An antibody Fv against the antitoxin HicB

The starting design was an antibody Fv that sat across a loop and a neighbouring helix of its target, the antitoxin HicB from Rhodanobacteraceae. The heavy chain covered most of this surface, while the light chain reached a second patch nearby.

Target sequence, possibly one domain of the protein: MSTHRCDRYTELGPYIAWLNKINDGEYTIVVQIADHLPECADLPFETEEQALLAADVFAHQLQQSVRGAAVGQAGL

Starting design: VH: EVQLVQSGAEVKKPGSSVKVSCKASGGPFLIYSTSWVRQAPGQGLEWMGVIDNFLGTTDYAQKFQGRVTITADESTSTAYMELSSLRSEDTAVYYCARSQMYSTGLVLYYWGQGTLVTVSS VL: NFMLTQPHSVSESPGKTVTISCTRSSGSIGSNSVQWYQQRPGSAPTTVIYRNNYRPSGVPDRFSGSIDSSSNSASLTISGLKTEDEADYYCQSYDSSLKTVVFGGGTKLTVL

The two are predicted to dock like this:
Amino acid sequence: MSTHRCDRYTELGPYIAWLNKINDGEYTIVVQIADHLPECADLPFETEEQALLAADVFAHQLQQSVRGAAVGQAGL
Amino acid sequence: EVQLVQSGAEVKKPGSSVKVSCKASGGPFLIYSTSWVRQAPGQGLEWMGVIDNFLGTTDYAQKFQGRVTITADESTSTAYMELSSLRSEDTAVYYCARSQMYSTGLVLYYWGQGTLVTVSS
Amino acid sequence: NFMLTQPHSVSESPGKTVTISCTRSSGSIGSNSVQWYQQRPGSAPTTVIYRNNYRPSGVPDRFSGSIDSSSNSASLTISGLKTEDEADYYCQSYDSSLKTVVFGGGTKLTVL
Repeated sequence: MSTHRCDRYTELGPYIAWLNKINDGEYTIVVQIADHLPECADLPFETEEQALLAADVFAHQLQQSVRGAAVGQAGL
Repeated sequence: EVQLVQSGAEVKKPGSSVKVSCKASGGPFLIYSTSWVRQAPGQGLEWMGVIDNFLGTTDYAQKFQGRVTITADESTSTAYMELSSLRSEDTAVYYCARSQMYSTGLVLYYWGQGTLVTVSS
Repeated sequence: NFMLTQPHSVSESPGKTVTISCTRSSGSIGSNSVQWYQQRPGSAPTTVIYRNNYRPSGVPDRFSGSIDSSSNSASLTISGLKTEDEADYYCQSYDSSLKTVVFGGGTKLTVL
């Protein structure tokens, strides 16, 4: 098992992906945006590439959720 | 902890349609697939189909092609299965399952509690 | 397309070991991964083995999966049988050409 930090971007900004290799063909991810708690994917992916693509989708979804909440509360 | 919570039991007449919901809590919804599996009373498991929650692409078992529609709603983290032209033999418990496609096939990881659909004439 | 055949029932005493077979009717068992699901009476299925021999978190290591190319079958082995292991067990694989999931017919495990 090994853990690797990947500094990545979505169209909404930077985020960190923590890539965990559990076994050959088994990768898990943890996604961290800005000042928010890290979020785990609950199922493994087959390749590092698939895991990082899923991390981008997950991060973008989290970033959208944060932007929507901030706009709603602050009227921005 | 991932939970899949399905809508409540339904009683339907032959010829009608049913739409069962499957709401995911915990973990990211969009990066996985949702499968639907049914089980008639006293019988085994029967796969109906799967949706890629992000792409919206579906695969259906041949038996249900033309009668089943599976959809996913990102905003509510909910997948749906609609079965039309119901018959008495469609009486079953319907399960959703959080799934992942691998190069060697589809794996069903977490299961909803099941939804009993009774079709009575 | 192919079928997966399981024995209808198996039984064994607490503390012993049981093996449940899952035989593929056409094509190689090794072409697609095999999953195993446990279903206790009145409950939803739970996944006990995926991708032939991996256990999800929380599944005891007395559950193991294997593949035998010579008999074209997969096996679920449960050692140290407990009464709570009494359940129906389903194997599952995938038909890549039809893009469809295939379940075995299920095996009722009775713990005497």

Residues are numbered sequentially along each chain, and those called heavy or light belong to the binder. The target loop from Ala41 to Glu46 offered a nonpolar stretch, Leu43, Pro44 and Phe45, between two acids, Asp42 and Glu46, and was met by heavy CDR-H1 and CDR-H3. The target helix bearing Ala54, Val57 and Phe58 lay against CDR-H1 and CDR-H2, and the light chain touched target Gly25 and Glu26. All structures and effects on binding described here were computed, not measured. Each candidate was built on the best design so far, the baseline, and compared with it.

The first candidate carried heavy Tyr109Arg, replacing a CDR-H3 ring that rested on target Leu43 and Pro44. Computed binding fell sharply, and the Fv could no longer be placed reliably. A flexible, charged side chain was probably a poor cover for two nonpolar residues.

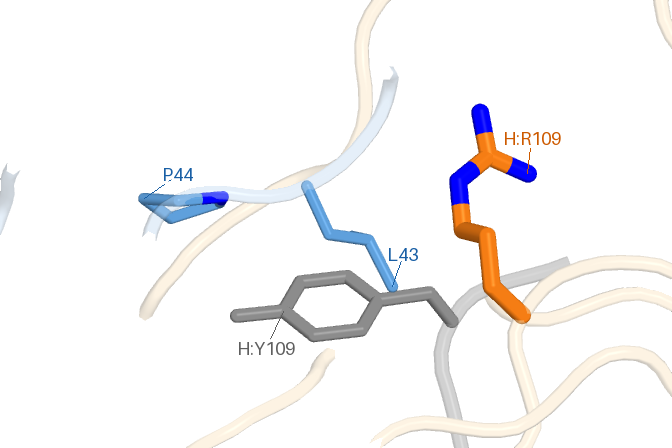
Heavy Tyr109Arg with target Leu43 and Pro44, showing the old side chain in gray, the new one in orange and the target residues in blue. Throughout, dashed lines are the polar contacts of just the one model drawn; only those that persist from model to model count as bonds in the text.

Heavy Ser103Val altered a CDR-H3 serine that hydrogen-bonded to target Glu46 through both its backbone and its side chain. This candidate came out far behind in the prediction, with no dependable binding mode. Valine has no hydroxyl to offer the carboxylate, and its branch may also have crowded the site.

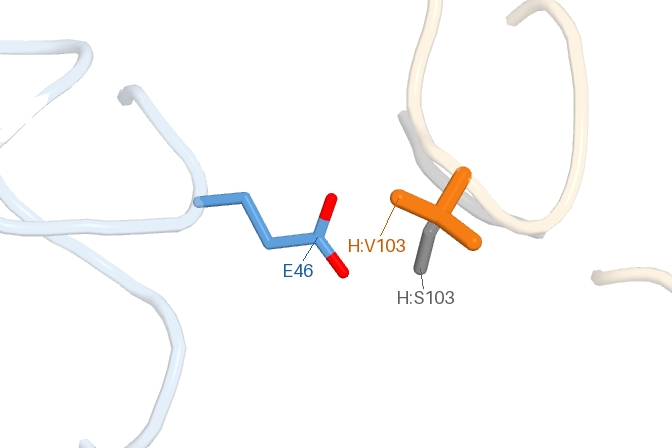
Heavy Ser103Val with target Glu46.

Heavy Tyr109Phe removed the hydroxyl from the ring lying on target Leu43 and Pro44. The substitution was predicted to strengthen binding, and it entered the baseline. Phenylalanine kept both contacts, and elsewhere light Tyr54 came to rest against target Glu26. The nonpolar ring was apparently what this patch needed, whereas a hydroxyl without a target partner may have been costly to take out of water.

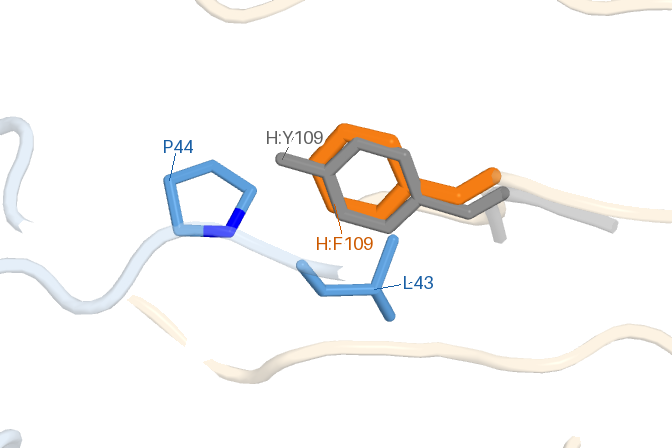
Heavy Tyr109Phe with target Leu43 and Pro44.

Heavy Tyr102Trp enlarged a CDR-H3 residue that hydrogen-bonded to the backbone of target Pro44 and leaned on Glu46. Computed binding went down by a wide margin. The Fv took up a different position, with the tryptophan against target Asp35, His36 and Leu37. The larger indole presumably could not reproduce the fit and hydrogen-bond geometry of the phenol.

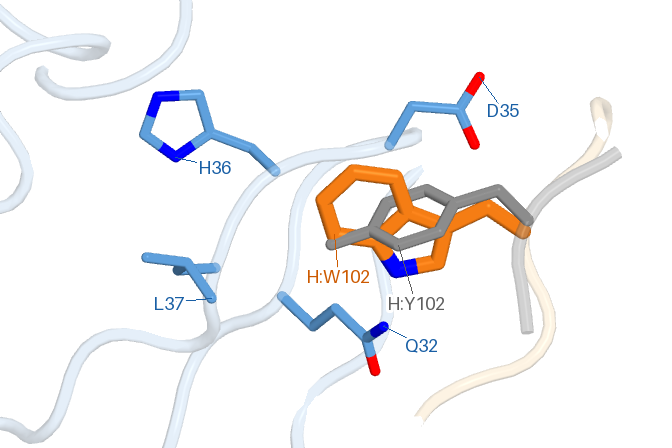
Heavy Tyr102Trp with target Gln32, Asp35, His36 and Leu37.

The next candidate combined heavy Ser103Met + light Arg51Tyr. In the baseline the serine hydrogen-bonded to target Glu46, while the CDR-L2 arginine formed a salt bridge with the same acid and a hydrogen bond to the backbone of target Gly25. The pair was predicted to weaken binding greatly, and no trustworthy complex emerged. Depriving Glu46 of both partners was a plausible cause, although the two effects could not be separated.

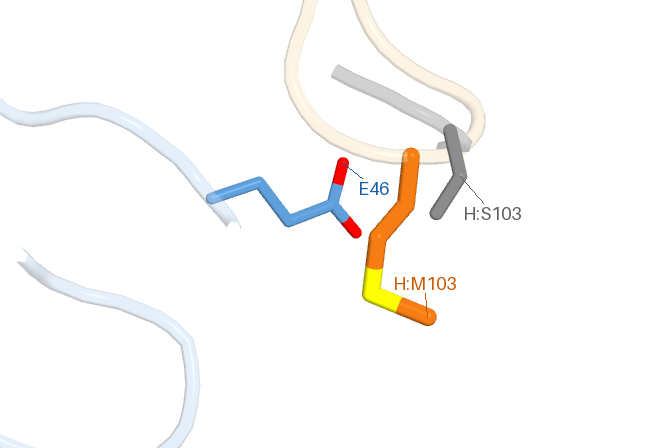
Heavy Ser103Met with target Glu46.

Heavy Gln100Leu replaced a CDR-H3 glutamine that hydrogen-bonded to the backbone of target Pro44 and touched Phe45. It came out ahead in the prediction and was carried forward with heavy Phe109. Leucine gave up the hydrogen bond but stayed against target Phe45. A nonpolar neighbour of similar size seemed to be worth more beside that ring than an amide and its bond.

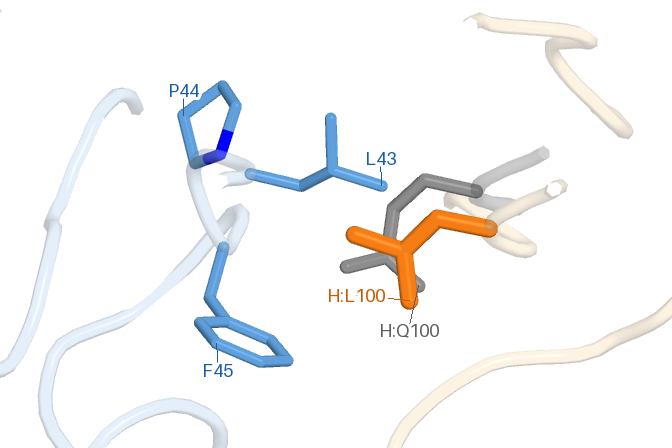
Heavy Gln100Leu with target Leu43, Pro44 and Phe45.

Heavy Ser103Thr added a methyl group to the serine that held target Glu46. Computed binding dropped steeply, leaving the placement of the Fv uncertain. Since threonine retains a hydroxyl, that group alone was evidently not enough. Taken with valine, the result suggested that a branched side chain did not suit the available space or the shape of the loop.

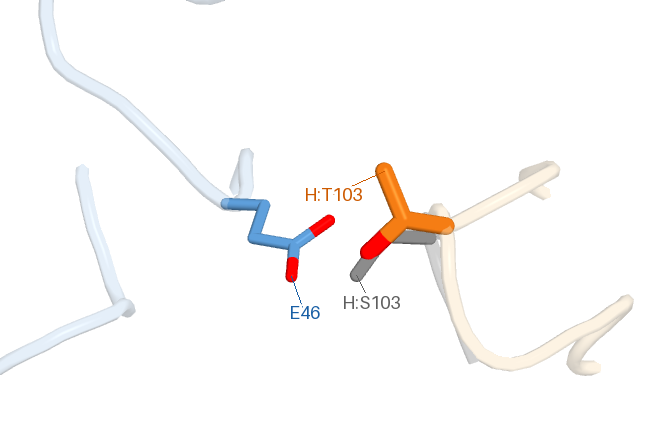
Heavy Ser103Thr with target Glu46.

Heavy Tyr32Ser + heavy Tyr102Ile exchanged two rings at once. Heavy Tyr32, in CDR-H1, lay against target Asp42 and Leu43, hydrogen-bonding to both backbones and to the Asp42 side chain, while heavy Tyr102 engaged target Pro44 and Glu46. The prediction put this candidate far behind. In its altered pose, the serine had no lasting contact with the target and the isoleucine touched target Asp35. The hold on the central loop had probably been lost, though neither substitution could be blamed alone.

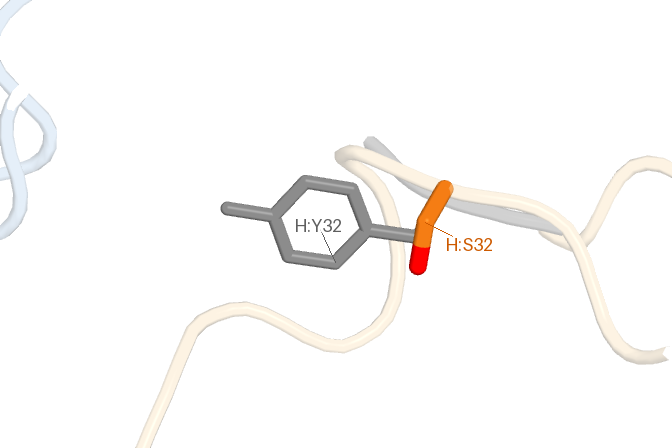
Heavy Tyr32Ser, with no target residue near enough to be drawn.

Heavy Tyr32His put a smaller ring in place of the tyrosine bonded to target Asp42 and Leu43. Computed binding went down. Histidine still hydrogen-bonded to the Asp42 side chain and touched Leu43, but both bonds to the target backbone were gone. It was probably too short to reach everything the tyrosine had.

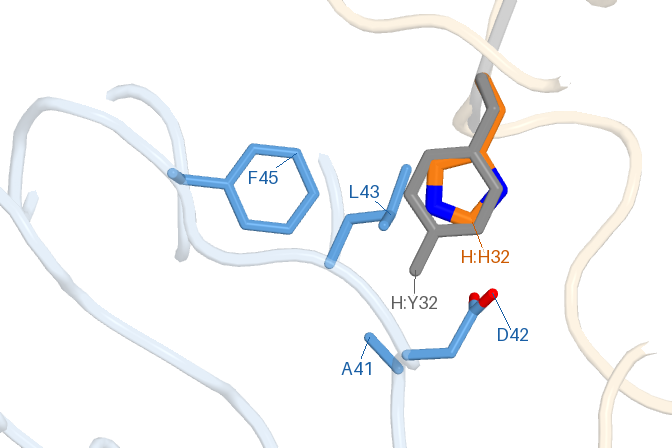
Heavy Tyr32His with target Ala41, Asp42, Leu43 and Phe45.

Heavy Tyr102Lys introduced a positive charge where the tyrosine had lain against target Glu46 and bonded to the Pro44 backbone. A large loss of binding was predicted, and the complex had no well-defined arrangement. Any attraction to the nearby acid apparently could not replace a rigid ring with a well-placed hydroxyl.

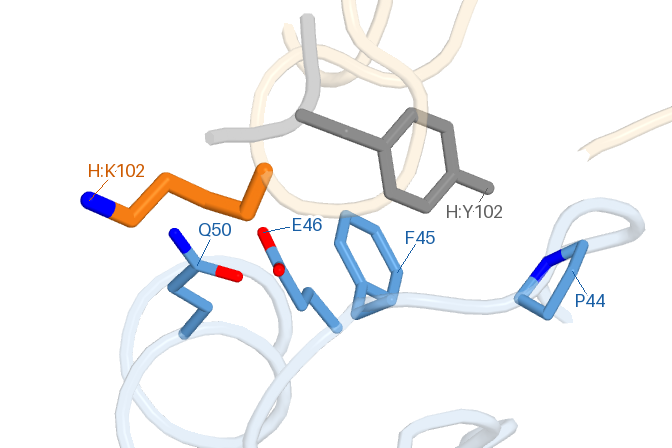
Heavy Tyr102Lys with target Pro44, Phe45, Glu46 and Gln50.

With heavy Leu100Trp, the leucine beside target Phe45 became a large aromatic residue. The candidate finished far behind in the prediction and could not be positioned with confidence. Glutamine and leucine had both been accommodated here, so excess bulk was the likeliest explanation.

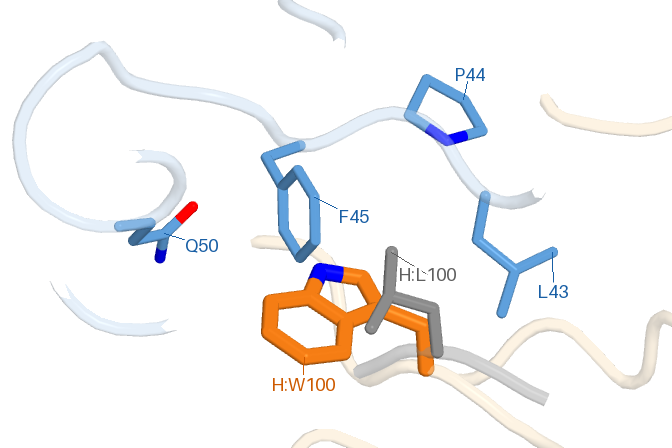
Heavy Leu100Trp with target Leu43, Pro44, Phe45 and Gln50.

Heavy Tyr102Leu put an aliphatic side chain in place of the tyrosine that met the target Pro44 backbone and Glu46. Predicted binding was much weaker, with no settled complex, which suggested that nonpolar contact alone did not suffice there.

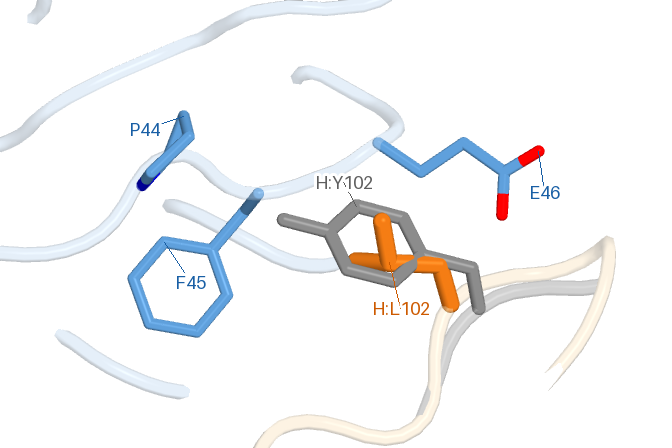
Heavy Tyr102Leu with target Pro44, Phe45 and Glu46.

Heavy Tyr32Arg placed a basic residue at the site that hydrogen-bonded to target Asp42 and the Leu43 backbone. Computed binding went down sharply, and no reliable pose remained. Arginine can pair with aspartate, but heavy Arg98 had filled that role from the start, and a second charge probably could not stand in for the tyrosine's packing and backbone bonds.

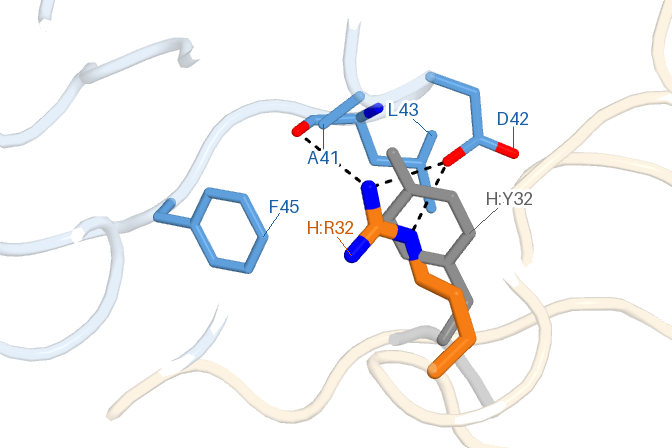
Heavy Tyr32Arg with target Ala41, Asp42, Leu43 and Phe45.

Light Tyr50His changed a framework residue that hydrogen-bonded to target Glu26 and, in this baseline, touched Pro44. It was predicted to weaken binding severely, with no clear position for the Fv. The shorter, more polar histidine may have been unable to span the two parts of the target.

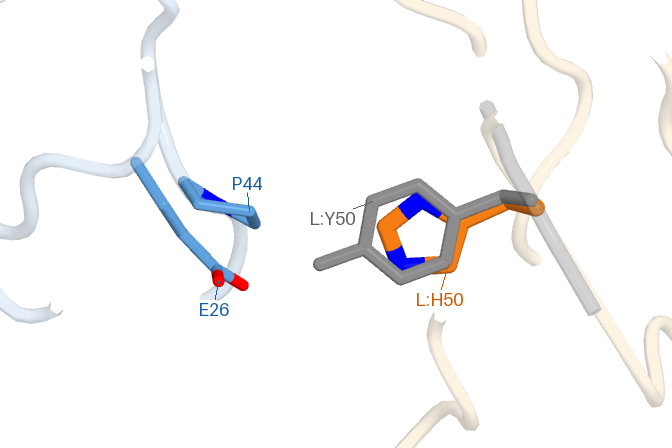
Light Tyr50His with target Glu26 and Pro44.

Heavy Leu30Phe + heavy Phe109His involved two separate patches. The CDR-H1 leucine touched Val57 and Gln61 on the target helix, and heavy Phe109 covered target Leu43 and Pro44. This pair came out far behind in the prediction. Without a credible complex, there were no contacts to show which substitution was responsible.

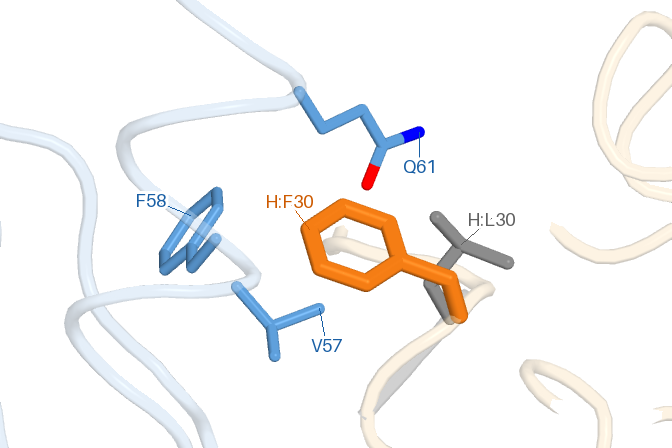
Heavy Leu30Phe with target Val57, Phe58 and Gln61.

Heavy Phe109His was then made alone, again changing the ring on target Leu43 and Pro44. Computed binding fell heavily, and the pose was uncertain. Histidine, like arginine, was probably too polar for this patch. It could account for the preceding loss, leaving the effect of heavy Leu30Phe unknown.

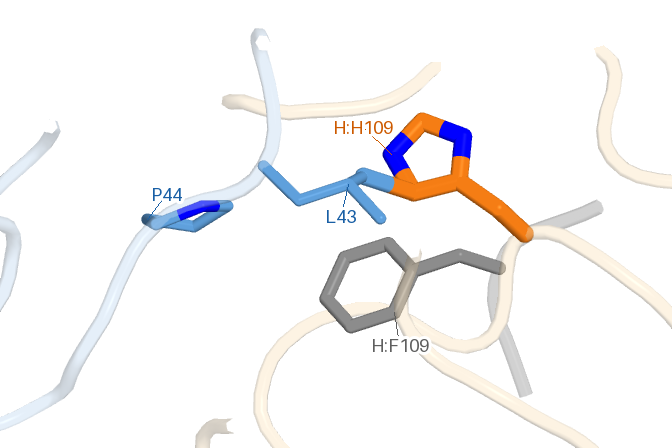
Heavy Phe109His with target Leu43 and Pro44.

Heavy Leu55Glu + heavy Tyr102Phe changed a CDR-H2 leucine with no consistent target contact and the tyrosine that engaged target Pro44 and Glu46. The prediction left the pair far behind, without a convincing binding mode. Loss of the tyrosine hydroxyl would fit the other results at that position, but the added negative charge may also have been unwelcome on an acidic target.

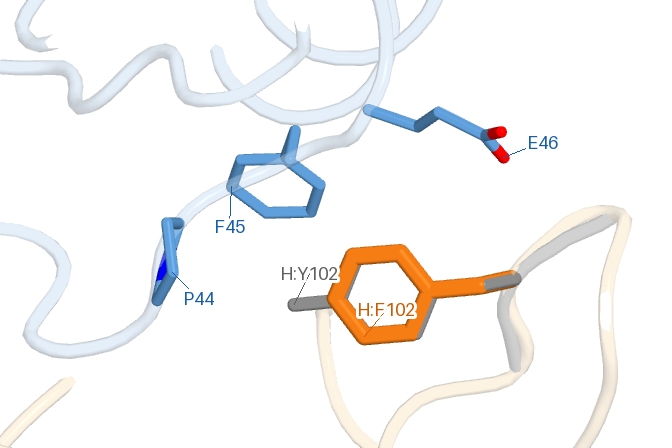
Heavy Tyr102Phe with target Pro44, Phe45 and Glu46.

Heavy Phe54Tyr + light Tyr54Arg altered both chains. The CDR-H2 phenylalanine rested on target Val57, while the CDR-L2 tyrosine touched target Glu26 and hydrogen-bonded to the Asp24 backbone. Computed binding went up, and both substitutions were kept. Each new residue retained its predecessor's contacts, and light Arg54 added a salt bridge to target Glu26. Light Arg51 now also paired with that acid, and light Tyr50 lay against it. Better charge matching was a likely reason, although neither substitution was tested alone.

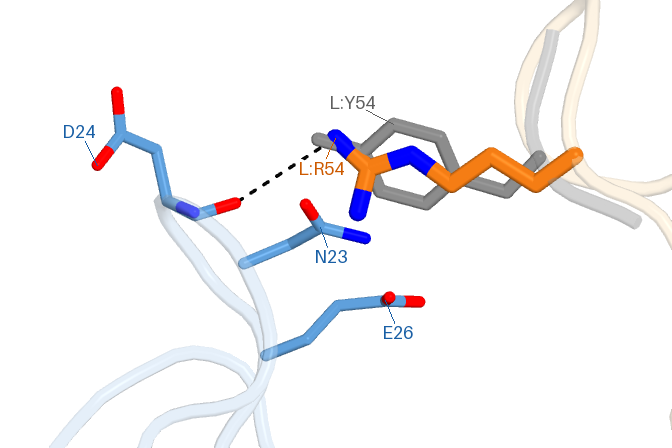
Light Tyr54Arg with target Asn23, Asp24 and Glu26.

This candidate was the best overall, carrying heavy Phe54Tyr + heavy Gln100Leu + heavy Tyr109Phe + light Tyr54Arg. It came out far ahead of the starting design in the prediction, with a confidently modelled interface.

Final design: VH: EVQLVQSGAEVKKPGSSVKVSCKASGGPFLIYSTSWVRQAPGQGLEWMGVIDNYLGTTDYAQKFQGRVTITADESTSTAYMELSSLRSEDTAVYYCARSLMYSTGLVLFYWGQGTLVTVSS VL: NFMLTQPHSVSESPGKTVTISCTRSSGSIGSNSVQWYQQRPGSAPTTVIYRNNRRPSGVPDRFSGSIDSSSNSASLTISGLKTEDEADYYCQSYDSSLKTVVFGGGTKLTVL

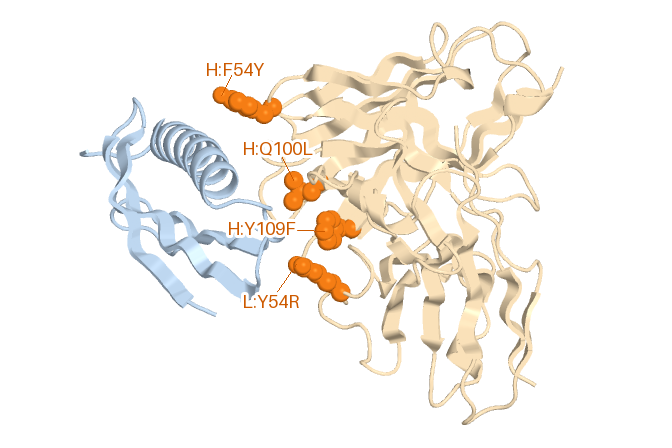
The whole final complex, with the target in pale blue, the binder in pale orange and the side chains that differ from the start as orange spheres.

The predictions favored a binder that closely matched the target loop from Asp42 to Glu46. The loop's polar groups were best served by tyrosines at heavy 32 and 102, which reached the target backbone, and by a small serine at heavy 103 beside target Glu46. Its nonpolar middle preferred leucine at heavy 100 and phenylalanine at heavy 109. Around this core, the best design met the target acids with heavy Arg98 and light Tyr50, Arg51 and Arg54, and covered the helix with heavy Pro28, Leu30, Ile31 and Tyr54, though of these only light Tyr50 was tested singly. The predictions argued against replacing the tyrosines at heavy 32 or 102, even with a positive charge near an acid, and against histidine at light 50, branching at heavy 103, great bulk at heavy 100, or a charged or strongly polar side chain at heavy 109.